Fitting a nanobody to a basic patch on a MerR family regulator

A protein surface rich in arginine and lysine poses a chemical problem: a binder must pair those charges while competing with water, and also accommodate the greasy side chains and exposed backbone between them. The target here was such a surface on a MerR family transcriptional regulator from Lactobacillaceae, and the binder was a nanobody. All structures and binding outcomes were computed, with no experimental measurements behind them.

Target sequence: MENKTAYFIGEFGEQTGLTIDTLRYYEKEGLLEPQRDKNGRRQYTETDRRWCEFIKRIKATGMPLRTIKQYSELRHRGNETIDERVELLKMQRQLLETQRAEIDSHLAFLDDKVATYAEMKQNLNCGNKNA

Starting nanobody: QVQLVESGGGLVQAGDSLRLSCAASGRTSRVDEMGWFRQAPGKERERVASIGVSDGFPDYADSVKGRFTISRDNAKRTLYLQMNTLKPEDTAVYYCAAYEKNSNTYWGQGTQVTVSS

Backbone model:
């Protein structure tokens, strides 16, 4: 297992945490293109594993599959597309910044409401202290 | 065990069509992909086409794209290869293969296809 450079589909699924159905779906969509051995079995590499880790991370940011496919196509064209790939990543980063600002606004609202109730309880205790 | 039996081979003229069949039997529930290979005299066995059992997604060697079509009848557990516009270089023994996701590959005994010019 140490220094392993190739995986069959079952072992690759275990290594990546992806189901075999997902791996075949990625292949159908052009996101993954494993080599095949002389018996026709798929052989995944460490490069494939690292690429799958990138896909998992970028999907977790909310990037839609269509955009991930666009990124993958640019990646296959090599270094001439680095600027285009960076632009796709920057666009997703901006969406996350917007979402973060919205979450911060929601947290501020909740903080204000909690503080209001703490003040109300303190006033009730002070007002009820002599009762 | 999975058992695979090919049929449909024969002698045809260049430009003709043939349809190969591969009947699967035995414990086929773990088979997740099937395919066709061929071996011409003096050459290594090469992949022709493959297809996923559940998703039906085919994949073809460049040499046969546009001429050959792989398909599967799930109810009959039968794999097909429709070979159109046959060429003398398609002459080979054609083998059916079945794959389990983590382990075994099963092979049929082959069927001869001969394309004369």
């Amino acid at each position: 297992m140490e220094n392993k450079t190739a995986y069959f589909i079952g072992e690759f699924g275990e290594q990546t945490g992806l189901t075999i159905d997902t791996l075949r779906y990625y292949e159908k969509e052009g996101l993954l293109e494993p080599q095949r051995d002389k018996n026709g079995r798929r052989q995944y590499t460490e490069t494939d594993r690292r690429w799958c880790e990138f896909i998992k991370r970028i999907k977790a940011t909310g990037m839609p599959l269509r955009t991930i496919k666009q990124y993958s196509e640019l990646r296959h064209r090599g270094n001439e597309t680095i600027d285009e790939r960076v632009e796709l990543l920057k666009m997703q980063r901006q969406l996350l910044e917007t979402q973060r600002a919205e979450i911060d606004s929601h947290l501020a609202f909740l903080d204000d409401k909690v503080a209001t109730y703490a003040e109300m309880k303190q006033n009730l205790n002070c007002g009820n202290k002599n009762a | 065990q999975v058992q695979l039996v090919e049929s449909g081979g024969g002698l045809v003229q260049a430009g003709d069509s043939l349809r190969l069949s591969c009947a699967a039997s035995g414990r086929t529930s773990r088979v997740d992909e099937m395919g066709w290979f061929r071996q011409a005299p003096g050459k290594e066995r090469e992949r022709v086409a493959s297809i996923g059992v559940s998703d039906g997604f085919p994949d073809y060697a460049d040499s046969v794209k546009g001429r050959f079509t792989i398909s599967r009848d799930n109810a009959k557990r039968t794999l097909y290869l429709q070979m159109n516009t046959l060429k003398p270089e398609d002459t080979a023994v054609y083998y059916c293969a079945a794959y389990e996701k983590n382990s075994n590959t099963y092979w049929g005994q082959g069927t001869q296809v001969t394309v004369s010019s």

Numbering runs sequentially along each chain, without an antibody scheme. At the start, the nanobody's Glu33 in CDR1 formed salt bridges with target Arg24, Arg36 and Arg42, while CDR3 lay along target Arg41. Every substitution below was made in the nanobody, on the best design so far, called the working design. Contact partners belong to the target.

Step 1. Aspartate 59 to tyrosine in CDR2 was paired with tyrosine 99 to valine in CDR3. Asp59 had formed a salt bridge with Arg36, and Tyr99 had lain against Asn39, Gly40 and Arg41, hydrogen bonding to the Asn39 backbone. Predicted binding was weaker. No reliable pose emerged, and losing either the charge or the ring could have been responsible.

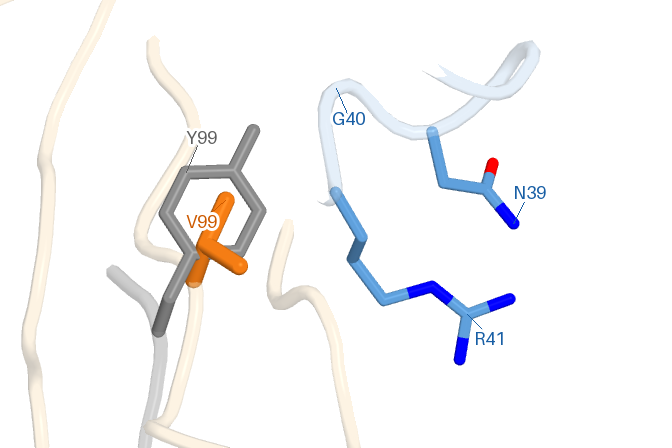
Tyrosine 99 to valine near target Asn39, Gly40 and Arg41, with the old side chain gray, the new one orange and target residues blue. Here and below, any dashes link polar atoms that lie close in one sampled model; a bond that most other predictions lack is treated as absent in the text.

Step 2. Phenylalanine 57 to tyrosine in CDR2 came with asparagine 104 to aspartate in CDR3. Phe57 had rested on Lys28, and Asn104 had made a backbone hydrogen bond to Arg41. The modelled result looked like a wash, so the working design stayed. Tyr57 still covered Lys28, suggesting that either ring served. Asp104 found no steady partner, and nanobody Glu100 and Lys101 lost their bonds to Arg41.

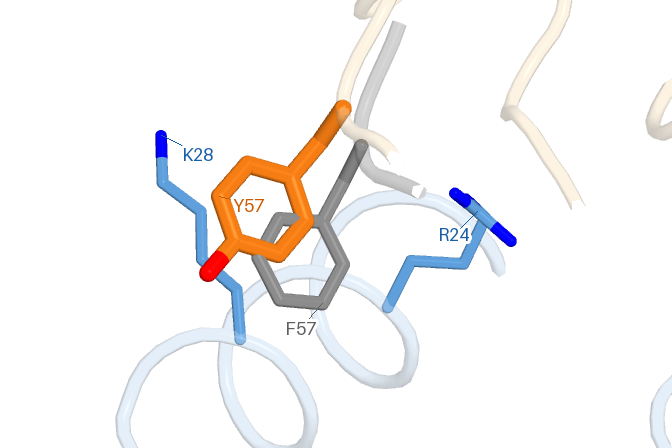
Phenylalanine 57 to tyrosine near target Arg24 and Lys28.

Step 3. Phenylalanine 57 to threonine, at the Lys28 contact, accompanied serine 103 to tyrosine, at a CDR3 backbone hydrogen bond to Arg41. The variant was expected to fall short of the working design. It could not be placed confidently. Threonine may have covered too little of the lysine, or tyrosine may have crowded the loop.

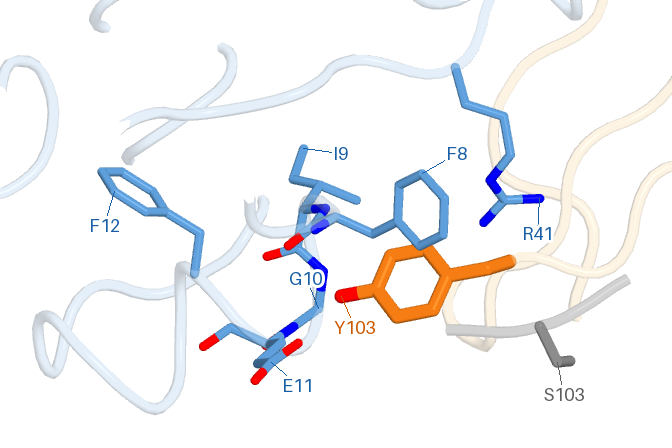
Serine 103 to tyrosine, overlaid on the earlier pose, near target Phe8, Gly10 and Arg41.

Step 4. Phenylalanine 57 to glycine removed the ring beside Lys28, and asparagine 104 to aspartate again altered an Arg41 partner. Computed binding was weaker, with no dependable pose. This variant differed from that of step 2 only at position 57, suggesting that a ring against the lysine's carbon chain mattered.

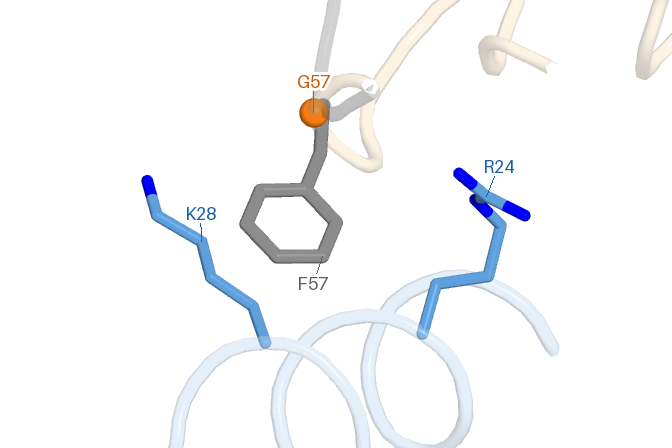
Phenylalanine 57 to glycine, overlaid on the earlier pose, near target Arg24 and Lys28.

Step 5. Glutamate 100 to aspartate and asparagine 104 to serine shortened two CDR3 residues with backbone hydrogen bonds to Arg41. The prediction looked about even, and neither was kept. Both positions lost steady contact, nanobody Lys101 and Thr105 lost bonds to Arg41, and nanobody Asn102 left Gly10. Those contacts apparently contributed little.

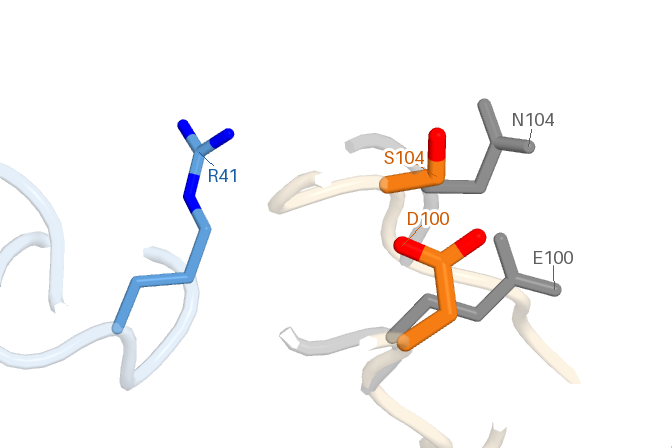
Glutamate 100 to aspartate and asparagine 104 to serine near target Arg41.

Step 6. Glycine 52 to asparagine in CDR2 joined threonine 105 to valine in CDR3. Gly52 had grazed Arg24, and Thr105 had hydrogen bonded to Arg41. The variant was predicted to trail the working design. Its placement was uncertain. Valine lacks threonine's hydroxyl, but step 5 had tolerated losing that bond, so crowding at 52 was also plausible.

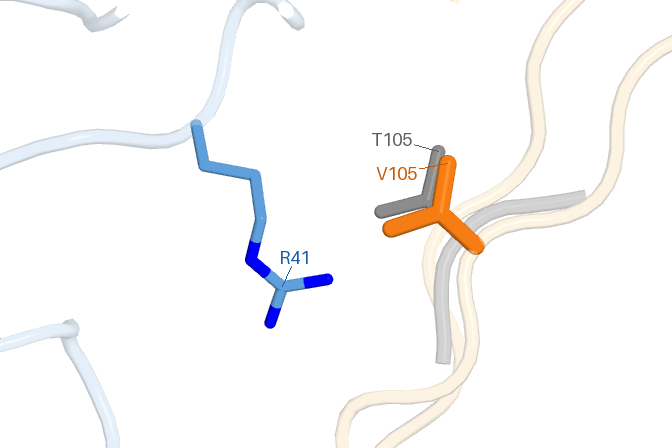
Threonine 105 to valine, overlaid on the earlier pose, near target Arg41.

Step 7. Aspartate 59 to tyrosine, at the Arg36 salt bridge, was combined with lysine 101 to histidine. Lys101 had touched Ile20 and made a backbone hydrogen bond to Arg41. Binding was predicted to weaken, and no convincing complex formed. Tyr59 was shared with step 1, making it a suspect, though it was never tested alone.

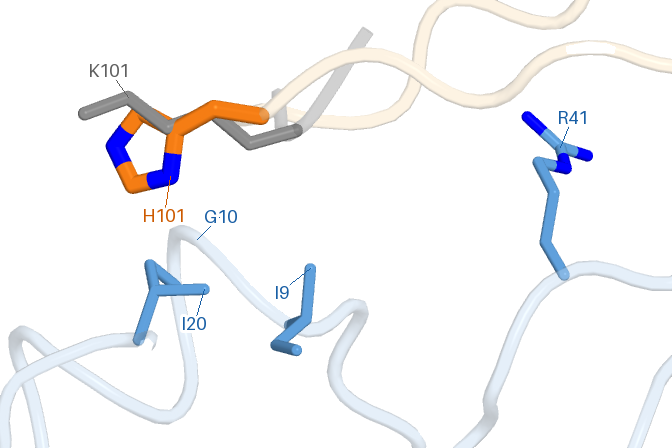
Lysine 101 to histidine near target Ile9, Gly10, Ile20 and Arg41.

Step 8. Tyrosine 99 to phenylalanine and asparagine 104 to isoleucine removed polar groups from residues bonded to the Asn39 backbone and Arg41, respectively. In the model, this looked like a setback. The pose was unresolved. Position 104 had tolerated polar replacements, so either its new greasy side chain or the missing tyrosine hydroxyl may have hurt.

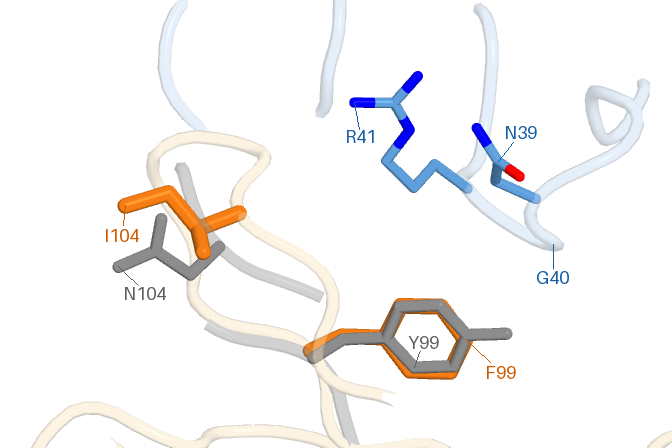
Tyrosine 99 to phenylalanine and asparagine 104 to isoleucine near target Asn39, Gly40 and Arg41.

Step 9. Aspartate 32 to phenylalanine in CDR1 came with aspartate 55 to glutamate in CDR2. Asp32 had lacked a steady partner, while Asp55 had paired with Arg24. The variant was expected to surpass the working design, and both substitutions were carried forward. Phe32 settled against Ile9, Ile20 and Arg24, probably burying nonpolar surface that aspartate could not use. Glu55 kept the salt bridge but approached the like-charged Asp21. Nanobody Ser54 gained a hydrogen bond to Asp21, and the Phe57 backbone gained one to Arg24, while CDR3 lost some bonds to Arg41.

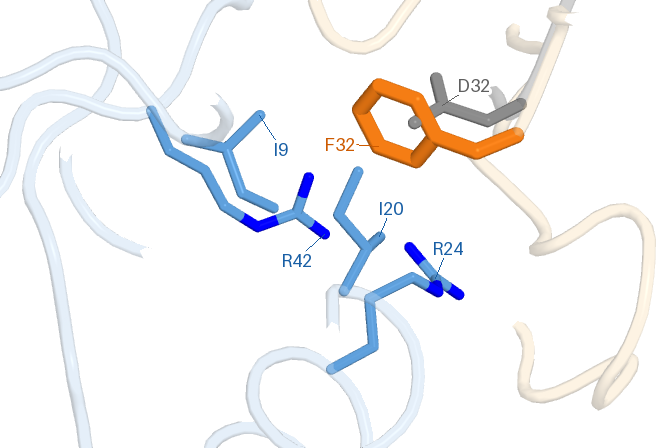
Aspartate 32 to phenylalanine near target Ile9, Ile20, Arg24 and Arg42.

Step 10. Glutamate 55 to aspartate reversed a substitution beside Arg24 and Asp21, while serine 103 to glycine trimmed a residue now resting on Phe8. Predicted binding was much stronger, and this became the working design. Asp55 held the salt bridge, still near Asp21. Gly103 made a backbone hydrogen bond to Arg41, and nanobody Lys101 closed onto Gly10. Glycine's flexibility may have let CDR3 seat better, although the shorter acid could share the credit.

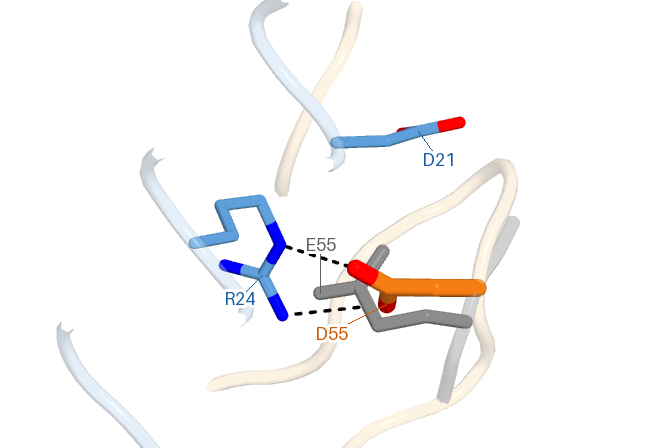
Glutamate 55 to aspartate near target Asp21 and Arg24.

Step 11. Glycine 52 to aspartate and glycine 103 to isoleucine added side chains where the nanobody had brushed Arg24 and bonded to Arg41. The computed outcome looked like a large step backward. No trustworthy pose was found, perhaps because one or both positions had little spare room.

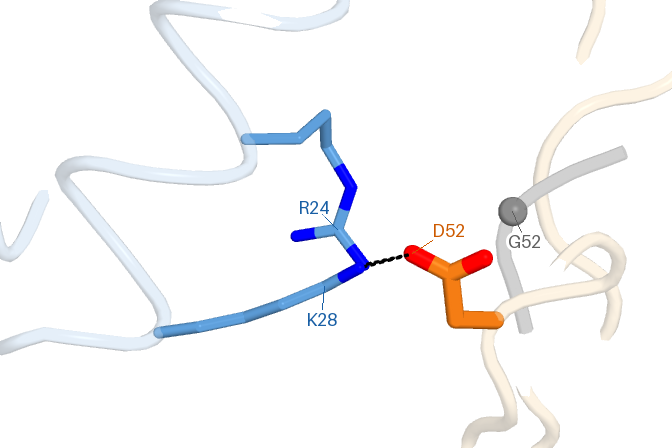
Glycine 52 to aspartate near target Arg24 and Lys28.

Step 12. Phenylalanine 32 to aspartate removed the ring on Ile9, Ile20 and Arg24, and tyrosine 99 to phenylalanine removed the hydroxyl near the Asn39 backbone. The variant was expected to fall far short of the working design. The nanobody adopted a different pose, with Asp32 hydrogen bonded to Thr47 and Phe99 against Glu46. Together, the substitutions seemed to undo its hold on the original site.

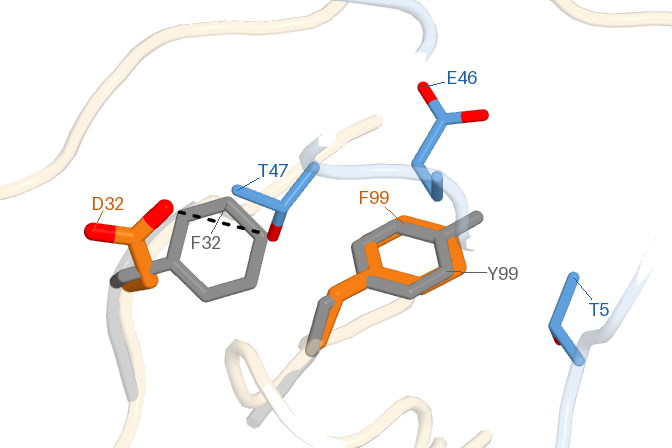
Tyrosine 99 to phenylalanine and phenylalanine 32 to aspartate near target Thr5, Glu46 and Thr47, with the old binder overlaid on the new pose.

Step 13. Serine 50 to threonine and glycine 52 to aspartate changed CDR2 residues that had only skimmed Arg36 and Arg24, respectively. Modelled binding was much weaker. Thr50 remained marginal, while Asp52 formed salt bridges with Arg24 and Lys28, and Asp55 also reached Lys28. However, nanobody Phe32 and Glu33 lost Arg24, and Ser54 lost Asp21. The new charge pairs apparently displaced a better arrangement.

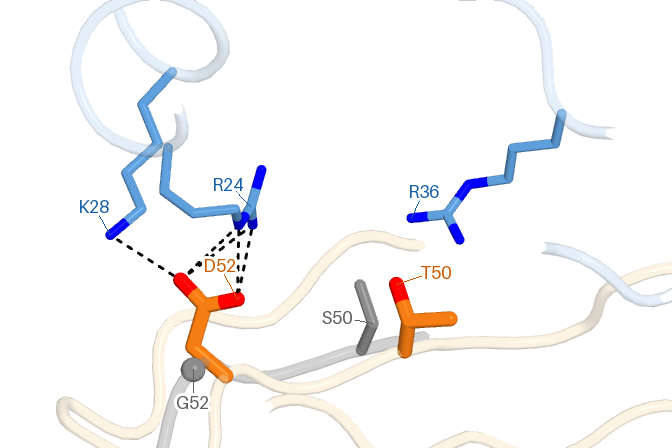
Glycine 52 to aspartate and serine 50 to threonine near target Arg24, Lys28 and Arg36.

Step 14. Isoleucine 51 to aspartate came with serine 54 to isoleucine, both in CDR2. Ile51 had scarcely reached Arg24, and Ser54 had hydrogen bonded to Asp21. This looked like a major setback in the prediction. Asp51 gained nothing, Ile54 had no steady partner, and nanobody Phe32 slipped off Ile20. The lost hydroxyl may explain this, as may a charge at position 51, which usually faces a nanobody's core.

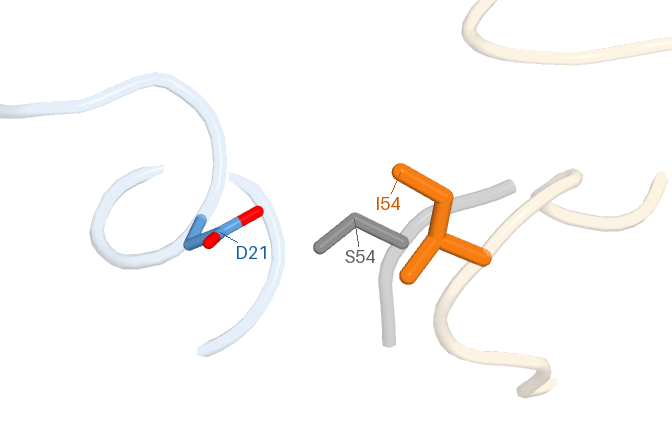
Serine 54 to isoleucine near target Asp21.

Step 15. Glutamate 33 to lysine reversed the charge facing Arg24, Arg36 and Arg42, while threonine 105 to serine altered a now faint contact with Arg41. The variant was predicted to lag far behind the working design. It had no credible placement. Repulsion between lysine and the arginines was the likelier cause.

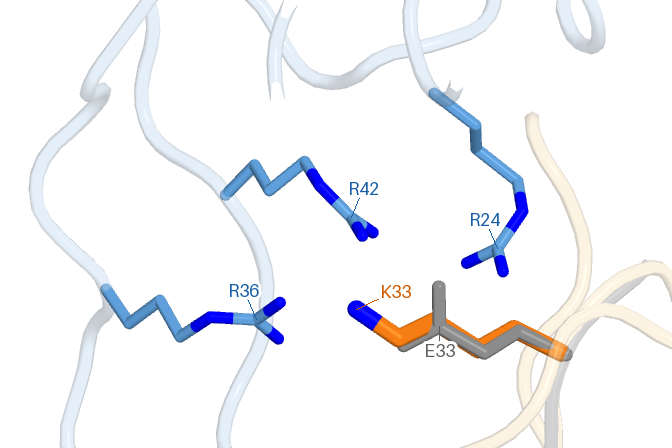
Glutamate 33 to lysine, overlaid on the earlier pose, near target Arg24, Arg36 and Arg42.

Step 16. Phenylalanine 32 to aspartate, at the Ile9, Ile20 and Arg24 contact, accompanied lysine 101 to tyrosine. Lys101 had lain against Gly10 and Ile20, with its backbone bonded to that of Gly10. Expected binding was much weaker, and the model could not settle on a pose. Both substitutions changed residues covering Ile20, possibly disrupting that nonpolar patch.

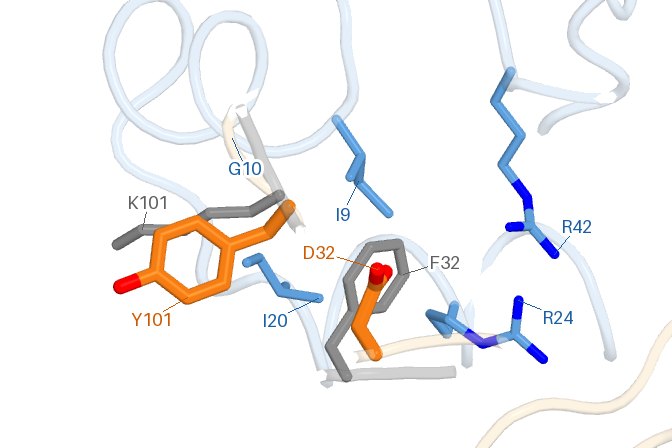
Lysine 101 to tyrosine and phenylalanine 32 to aspartate near target Ile9, Gly10, Ile20 and Arg24.

Step 17. Aspartate 55 to glutamate lengthened the acid paired with Arg24, and tyrosine 99 to histidine shrank the ring on Asn39, Gly40 and Arg41. The modelled variant looked like a substantial loss. Glu55 lost the salt bridge and pressed against Asp21, while His99 hardly reached its loop. Nanobody Asp59 neared the like-charged Glu27, and Lys101 no longer packed against Gly10. Glu55 had kept its bridge in step 9, so the loss probably depended on its surroundings.

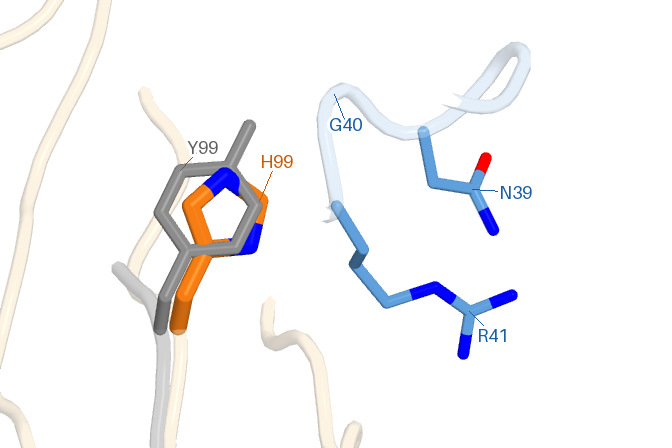
Tyrosine 99 to histidine near target Asn39, Gly40 and Arg41.

The best design came from step 10 and carried aspartate 32 to phenylalanine and serine 103 to glycine. It was predicted to bind far better than the start, with moderate confidence in its interface.

Final nanobody: QVQLVESGGGLVQAGDSLRLSCAASGRTSRVFEMGWFRQAPGKERERVASIGVSDGFPDYADSVKGRFTISRDNAKRTLYLQMNTLKPEDTAVYYCAAYEKNGNTYWGQGTQVTVSS

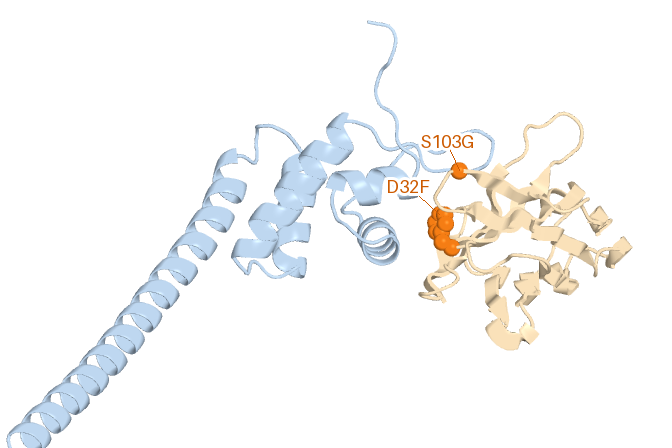
The final complex, with the target pale blue, the nanobody pale orange and side chains that differ from the start as orange spheres.

For this target, the predictions favored an acid at nanobody position 33 among target Arg24, Arg36 and Arg42, and a short acid at 55 beside Arg24. They favored aromatic rings at 32, over target Ile9 and Ile20, and at 57, against Lys28. Tyrosine at 99, supported by framework Phe37 and Trp107, suited the target's loop at Asn39. Serine at 54 supplied a hydroxyl for target Asp21, lysine at 101 covered Gly10 and Ile20, and glycine at 103 brought its backbone to Arg41. Because substitutions came in pairs, most individual preferences remained inferences. The predictions argued against a positive charge at 33, side chains at 52, bulk at 103, replacing Tyr99, and new salt bridges that cost established contacts.